# Mutating a minibinder against a thiamine phosphate synthase/TenI protein

The target is a thiamine phosphate synthase/TenI domain-containing protein from Alphaproteobacteria, or possibly one domain of it.

Target sequence: MKDLTLGVTCHGSRHLAMQAGEDGADYVAFGAFYPTTTKVPPEMADIETLRWWAQVMEVPCVAIGGITAENCTPLVQAGADFLAVVGAVWNHPGGPAAGVRAMIKAMETA

The site spans several of its strands, with neighbouring loops and helices. A 92-residue minibinder meets this surface with strands and helices of its own.

Starting binder: RFPLAIINPRPRPRSRRARRLMRRLAASFEAALRDPEISARYGPVRRAALELGRPIGLAPYDPDDLPTSPEEALRRADPGSPFPVVDASLPR

A model of the two together, with the target as the first chain:
């Protein structure tokens, strides 16, 4: 129990994220921000929701869903504590290691 | 396959909790790499991140199979994956 880290996926909802924070979540995740090949989420996320959270809440926030090296800059600048990626790494034409390098480089230059 | 979590290189002023979370995610990733199958698949990704001096974590959830409550998430947790995740849009 005490060694667990509880995350809550809030999709695009400020209300759900605030509830998660009040309930003691260790982090919240917002998404999807961009089109993705995974299942369509109930609600797409708005970058302004992420920016708002990062400005007012200490609970860490994760951005997920459709994120690539080419579209990550607004999320980094908005203050996402983490970007969570799947396809950008695992489906990268140069392979997963190249995908991770591309993501890291893009985030550094954001 | 689990999402890879990459920390924002520009920490916001109130980011101490995020840095602590990254340390925990990275430690969990190292623990998962003790499994030879995971090491074979994720080792090159980890090495690439380390070469760039950037910590990387493994977010410990399948976006297509999320628990519906904190209680279910805790039941699924194990010593090698101590990061239960709840989908807040689902019934509790």
């Amino acid at each position: 129990m005490k060694d667990l880290t509880l995350g809550v996926t809030c999709h695009g909802s400020r209300h759900l994220a605030m509830q998660a924070g009040e309930d003691g979540a260790d982090y919240v995740a917002f998404g999807a921000f961009y089109p993705t090949t995974t299942k369509v989420p109930p609600e797409m996320a708005d970058i302004e929701t992420l920016r708002w959270w990062a400005q007012v809440m200490e609970v860490p926030c994760v951005a997920i869903g459709g994120i690539t090296a080419e579209n990550c800059t607004p999320l980094v600048q908005a203050g996402a504590d983490f970007l969570a990626v799947v396809g950008a790494v695992w489906n990268h034409p140069g392979g997963p290691a190249a995908g991770v390098r591309a993501m890291i480089k893009a985030m550094e230059t954001a | 396959r689990f999402p890879l979590a990459i920390i924002n290189p520009r920490p916001r002023p109130r980011s101490r909790r995020a840095r602590r979370l990254m340390r925990r995610l990275a430690a969990s990733f190292e623990a998962a790499l003790r499994d030879p199958e995971i090491s074979a698949r994720y080792g090159p990704v980890r090495r690439a991140a380390l070469e760039l001096g950037r910590p990387i974590g493994l977010a410990p959830y399948d976006p297509d199979d999320l628990p519906t409550s904190p209680e279910e998430a805790l039941r699924r947790a194990d010593p090698g994956s101590p990061f239960p995740v709840v989908d807040a849009s689902l019934p509790r």

Every structure and binding effect described here is computed, and none has been measured. Mutations are always in the binder, and each mutant is built on and compared with the running best, initially the starting design.

1. What does proline in place of Ala88 do? Computed binding goes up, and this mutant becomes the running best. Alanine makes a backbone hydrogen bond with the target's Thr9 and touches its Leu16. Proline gives up that bond but lies against both Val8 and Leu16 of the target, so added nonpolar contact may outweigh the loss.

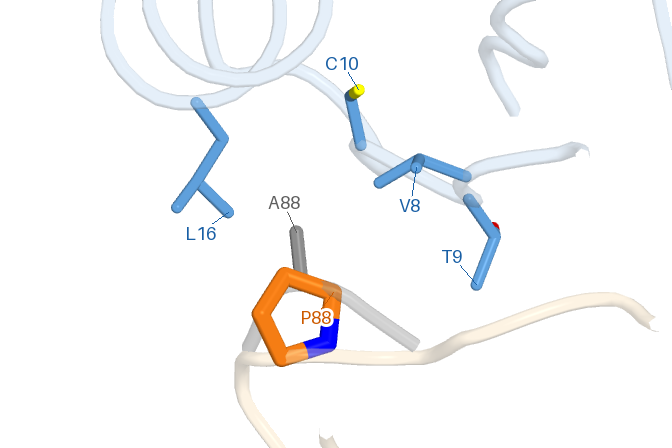
Proline (orange) in place of Ala88 (gray), with target Val8, Thr9 and Leu16 (blue). In every panel, a dashed line is a polar contact in that particular model; the text goes by what most predictions agree on, which may be fewer bonds.

2. What about tryptophan in place of Ile6, lysine in place of Arg10 and isoleucine in place of Ala48? The mutant is predicted to bind more weakly. Ile6 rests against target Phe82, which tryptophan only grazes, and lysine loses arginine's hydrogen bond to the backbone of target Ala80. Position 48 keeps its partners. Either loss could matter, but neither is tested alone here.

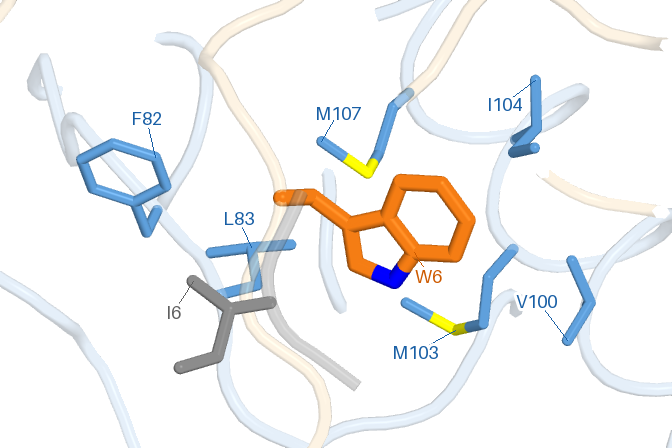
Tryptophan in place of Ile6 near target Phe82 and Leu83, with the old binder overlaid on the new pose.

3. How does tyrosine in place of Pro9 fare? It leaves the design less likely to bind, by the model. Tyrosine adds hydrogen bonds to the backbone of target Val76 and Ala80 but loses proline's contact with target Phe82. The new polar bonds may not repay the loss of that contact and of proline's rigidity.

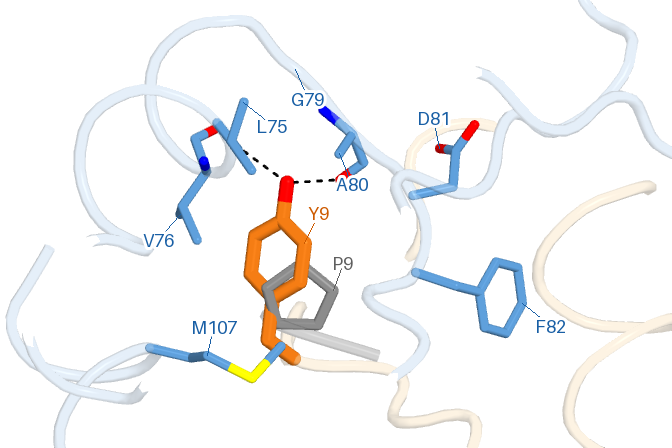
Tyrosine in place of Pro9, with target Val76, Ala80 and Phe82.

4. What follows from valine in place of Ile7 and arginine in place of Ala73? Computed binding goes down sharply. The binder shifts, and position 7 trades a backbone bond with target Leu83 and contact with target Met107 for contact with target Phe82. Arg73 finds no lasting partner. Either mutation could lie behind the shift.

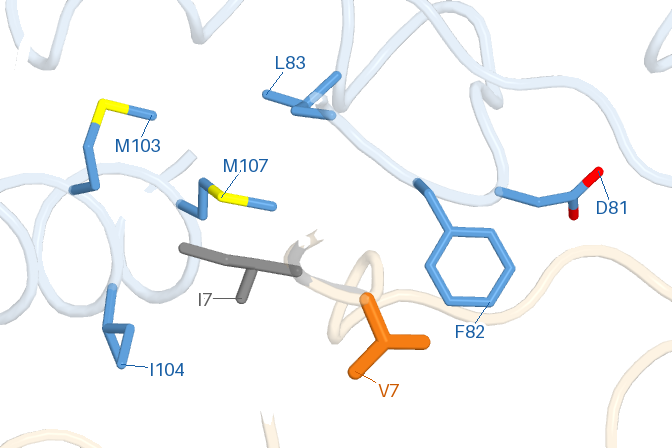
Valine in place of Ile7, with target Phe82, Leu83 and Met107.

5. What happens with lysine in place of Glu71 and valine in place of Asp87? The mutant is predicted to bind more tightly, and both mutations join the running best. Position 71 has no stable contact before or after, while valine loses aspartate's hydrogen bond to target His11. Elsewhere, binder Ile6 reaches target Tyr27 and binder Arg14 bonds to the backbone of target Gly79. The mutated residues' own contacts do not explain the gain.

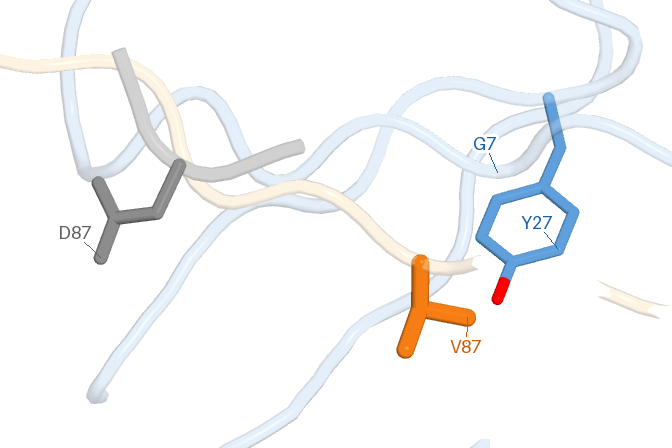
Valine in place of Asp87 near target Gly7 and Tyr27, with the old binder overlaid on the new pose.

6. What of methionine in place of Leu52, valine in place of Ile56 and lysine in place of Leu90? By the model, this mutant is far less likely to bind. Position 52 loses target Lys105, and position 56 loses target Val100. Leu90 nestles against the target's Val8 and Leu16 and bonds through its backbone to the target's Thr9 and His11, whereas lysine merely brushes Leu16. A charge probably suits that nonpolar patch poorly, though all three mutations may contribute.

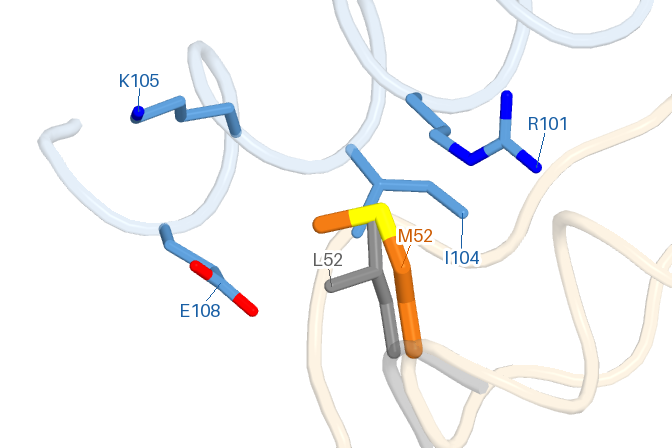
Methionine in place of Leu52, with target Arg101, Ile104 and Lys105.

7. How about aspartate in place of Leu4, serine in place of Pro84 and alanine in place of Pro88? Computed binding goes up, and all three are carried forward. Position 4 leaves target Ile64 and Ala84 for a backbone hydrogen bond to target Trp90, while binder Ile6 now pairs with target Val85. Ser84 keeps the backbone bond with target Thr5. Pro88 by now bonds with target Thr9, and alanine adds a bond with target Gly7, plausibly because it has the backbone NH that proline lacks. The credit belongs to the set.

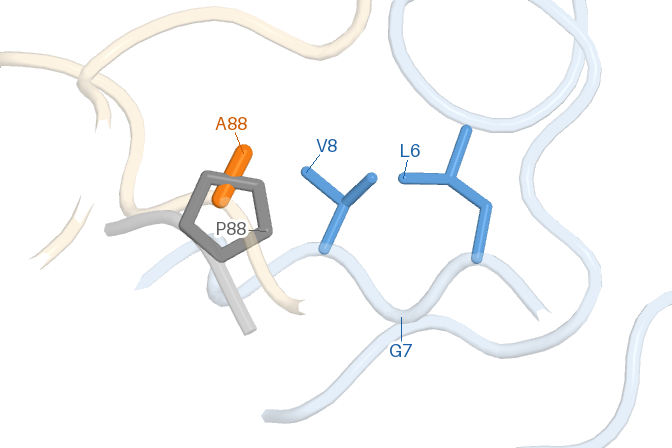
Alanine in place of Pro88, with target Leu6, Gly7 and Val8.

8. What comes of tryptophan in place of Ile7, valine in place of Ala18 and leucine in place of Ala59? Binding is predicted to be weaker. Tryptophan keeps target Ala84 but exchanges target Phe82 for Tyr27. Val18 gains contact with that same Phe82, and position 59 still only skims the target. Isoleucine may fit better at position 7, but the cause is not isolated.

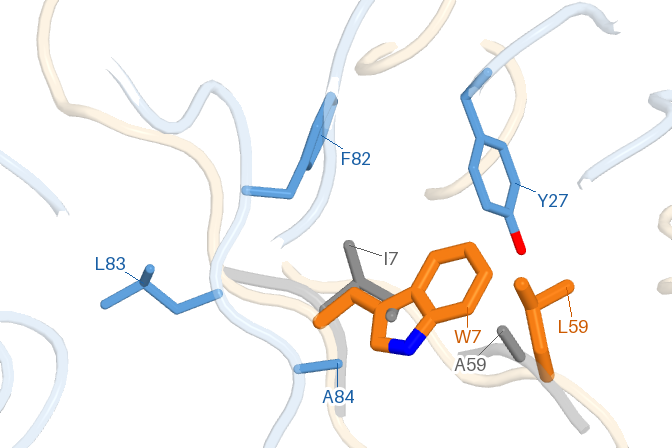
Tryptophan in place of Ile7 and leucine in place of Ala59, with target Tyr27, Phe82 and Ala84.

9. And alanine in place of Ile7 with proline in place of Leu90? Computed binding drops steeply. Neither new residue holds on to the target, the binder moves, and its residues 86 and 88 lose their backbone bonds to target Thr5, Gly7 and Thr9. Alanine is probably too short to reach target Phe82, and proline may interrupt the strand pairing.

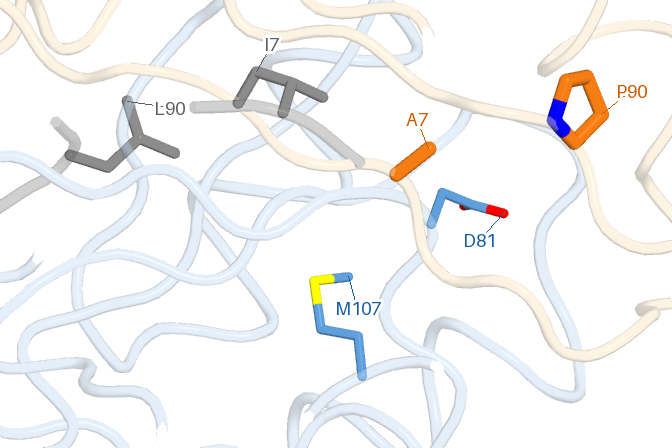
Proline in place of Leu90 and alanine in place of Ile7, with target Asp81 and Met107 and the old binder overlaid on the new pose.

10. What does tyrosine in place of Ser89 do? Computed binding stays about level, so the running best stands. Serine hardly reaches the target's Thr9 and His11, while the larger ring settles against both. Extra contact here seems to be worth little.

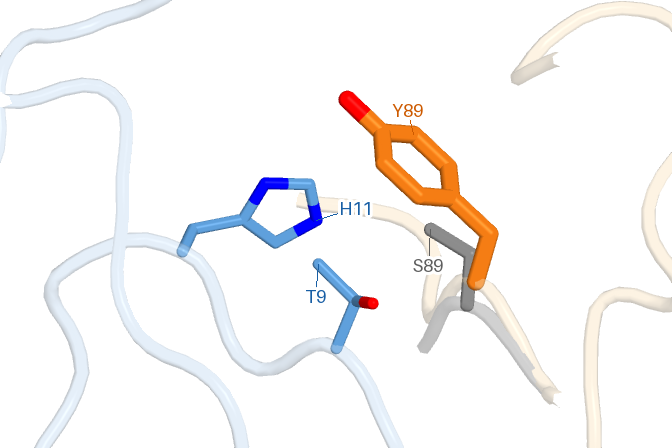
Tyrosine in place of Ser89, with target Thr9 and His11.

11. How do valine in place of Tyr42 and aspartate in place of Pro91 fare? The model makes this mutant less likely to bind. Valine still touches target Trp90, and position 91 loses only a glancing contact with target His11. Binder Arg92 even gains a salt bridge with target Glu43, so the contacts offer no clear explanation.

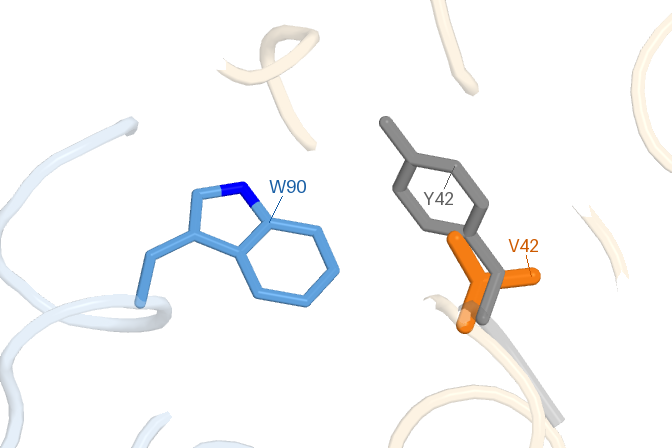
Valine in place of Tyr42, with target Trp90.

12. What about valine in place of Ile7 together with lysine in place of Arg10? The mutant is predicted to bind about as tightly and is not kept. Valine holds target Phe82 but loses Ala84. Lysine retains the backbone pairing with target Asp81 while dropping the bonds to target Val76 and Ala80. Both mutations appeared in earlier losing mutants, which suggests that those losses depended on their companions or on the design at the time.

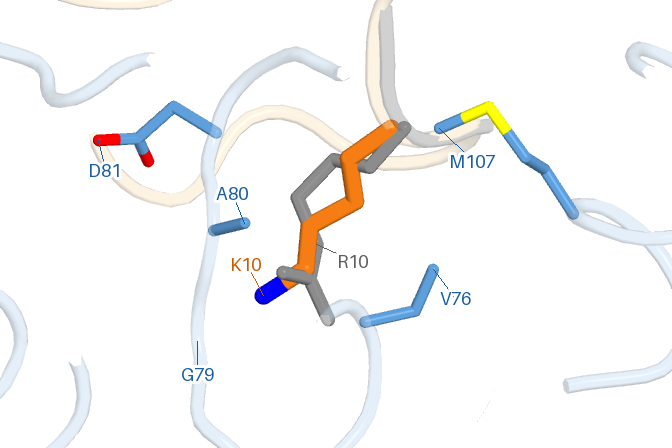
Lysine in place of Arg10, with target Val76, Ala80 and Asp81.

13. What is the effect of isoleucine in place of Tyr42? Computed binding is essentially unchanged, and tyrosine stays. Isoleucine leans on target Trp90 as tyrosine does, so an aromatic ring appears unnecessary. The loss in mutant 11 may reflect valine's smaller size or the accompanying aspartate.

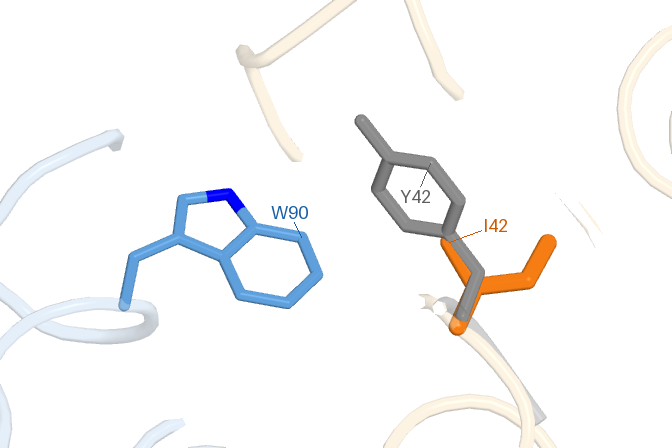
Isoleucine in place of Tyr42, with target Trp90.

14. What happens with glutamine in place of Leu21, glutamate in place of Arg41 and isoleucine in place of Ala48? The mutant is predicted to bind much more weakly. Leu21 covers the target's Tyr27, Pro60 and Phe82, a nonpolar cluster that polar glutamine abandons. Position 41 loses its faint touch on target Trp90, Ile48 adds target Val100, and binder Ile6 stops pairing with target Val85. Uncovering the cluster is a plausible cause, although the other mutations may share the blame.

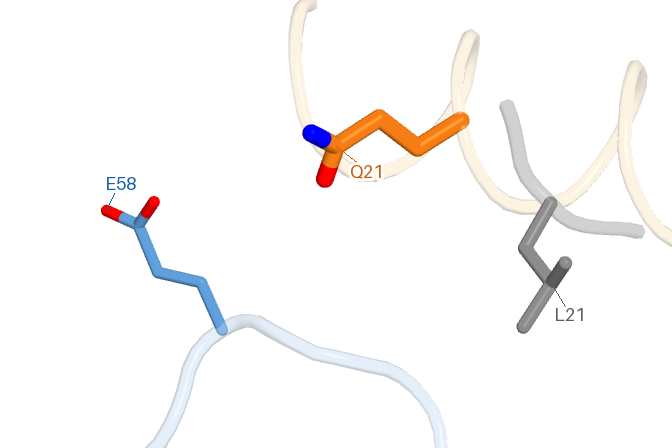
Glutamine in place of Leu21 near target Glu58, with the old binder overlaid on the new pose.

15. What of valine in place of Leu21, leucine in place of Arg41 and phenylalanine in place of Leu74? By the model, binding is about as likely as before, and none is adopted. Valine loses target Tyr27 and Pro60 but keeps Phe82 and adds Asp26. Leu41 remains at the fringe, and Phe74 touches target Leu6 as well as Leu4. A smaller nonpolar residue seems tolerable at position 21, at least in this company.

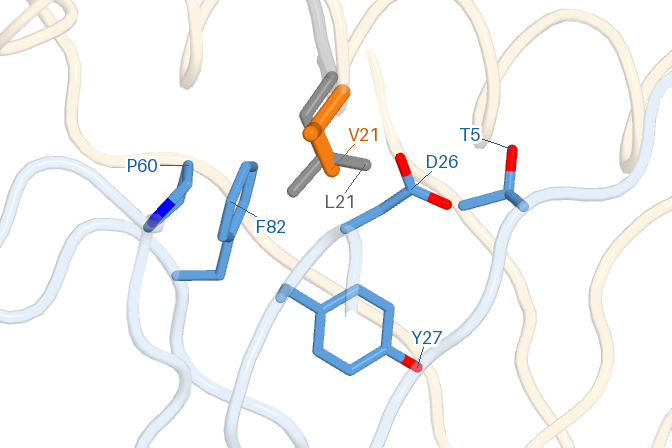
Valine in place of Leu21, with target Asp26, Tyr27, Pro60 and Phe82.

16. How does isoleucine in place of Val85 do? Computed binding hardly moves, and valine remains. The longer side chain makes fuller contact with target Thr5 and Tyr27, which valine only grazes, but filling this space apparently adds little.

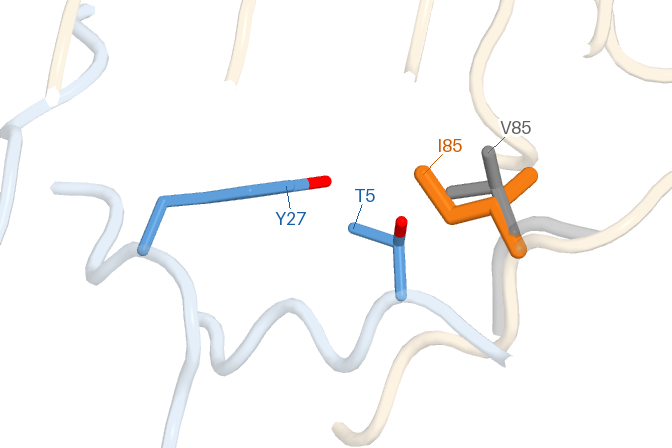
Isoleucine in place of Val85, with target Thr5 and Tyr27.

17. What comes of phenylalanine in place of Tyr42 and tyrosine in place of Ser89? Predicted binding is much the same, leaving the running best unchanged. Phe42 keeps target Trp90, suggesting that tyrosine's hydroxyl is dispensable, and Tyr89 lies against target Thr9. Binder Phe2 and Pro3 also pick up target Trp90, perhaps offsetting the backbone bonds lost by binder Asp4 and Ile6.

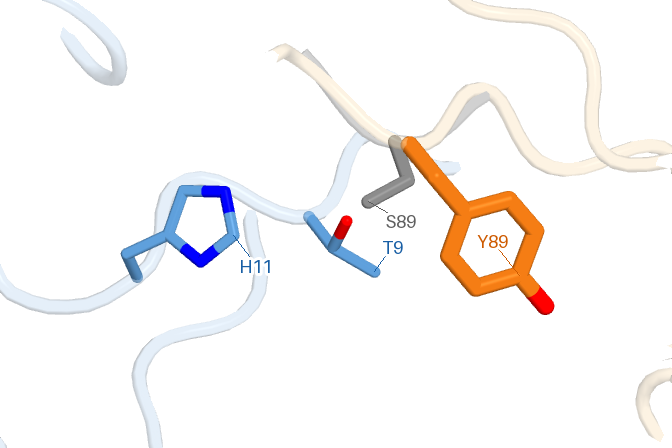
Tyrosine in place of Ser89, with target Thr9 and His11.

The best design overall is mutant 7, which is far more likely to bind than the start, by the model, and has a confidently predicted interface. It carries aspartate in place of Leu4, lysine in place of Glu71, serine in place of Pro84 and valine in place of Asp87. Position 88 is back to its original alanine.

Final binder: RFPDAIINPRPRPRSRRARRLMRRLAASFEAALRDPEISARYGPVRRAALELGRPIGLAPYDPDDLPTSPKEALRRADPGSPFSVVVASLPR

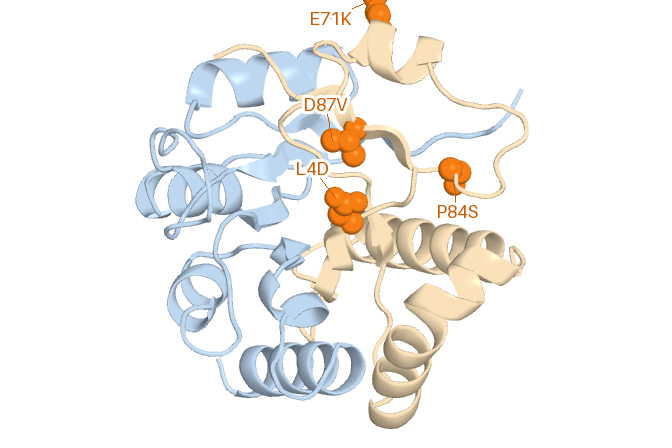
The final complex, with the target pale blue, the binder pale orange and side chains that differ from the start as orange spheres.

What does this target want from a binder? The predictions favor backbone pairing along two stretches. Binder residues 6, 8 and 10 pair with target Val85, Leu83 and Asp81, while binder residues 84, 86, 88 and 90 run along target Thr5, Gly7 and Thr9.

Around that framework they favor medium-sized nonpolar side chains, though most of the evidence comes from combined mutations. That means isoleucine or valine at binder position 7 and leucine or valine at 21, both against target Phe82, and leucine at 90 against target Val8 and Leu16. Tyrosine, phenylalanine or isoleucine serves at binder position 42 beside target Trp90, and binder Leu52 and Ile56 are worth keeping against the target helix bearing Val100 and Ile104.

The predictions disfavor tyrosine at binder position 9, along with combinations that put tryptophan at 6 or 7, alanine at 7, glutamine at 21, or lysine or proline at 90. Larger side chains at 85 and 89 add contact without raising computed binding.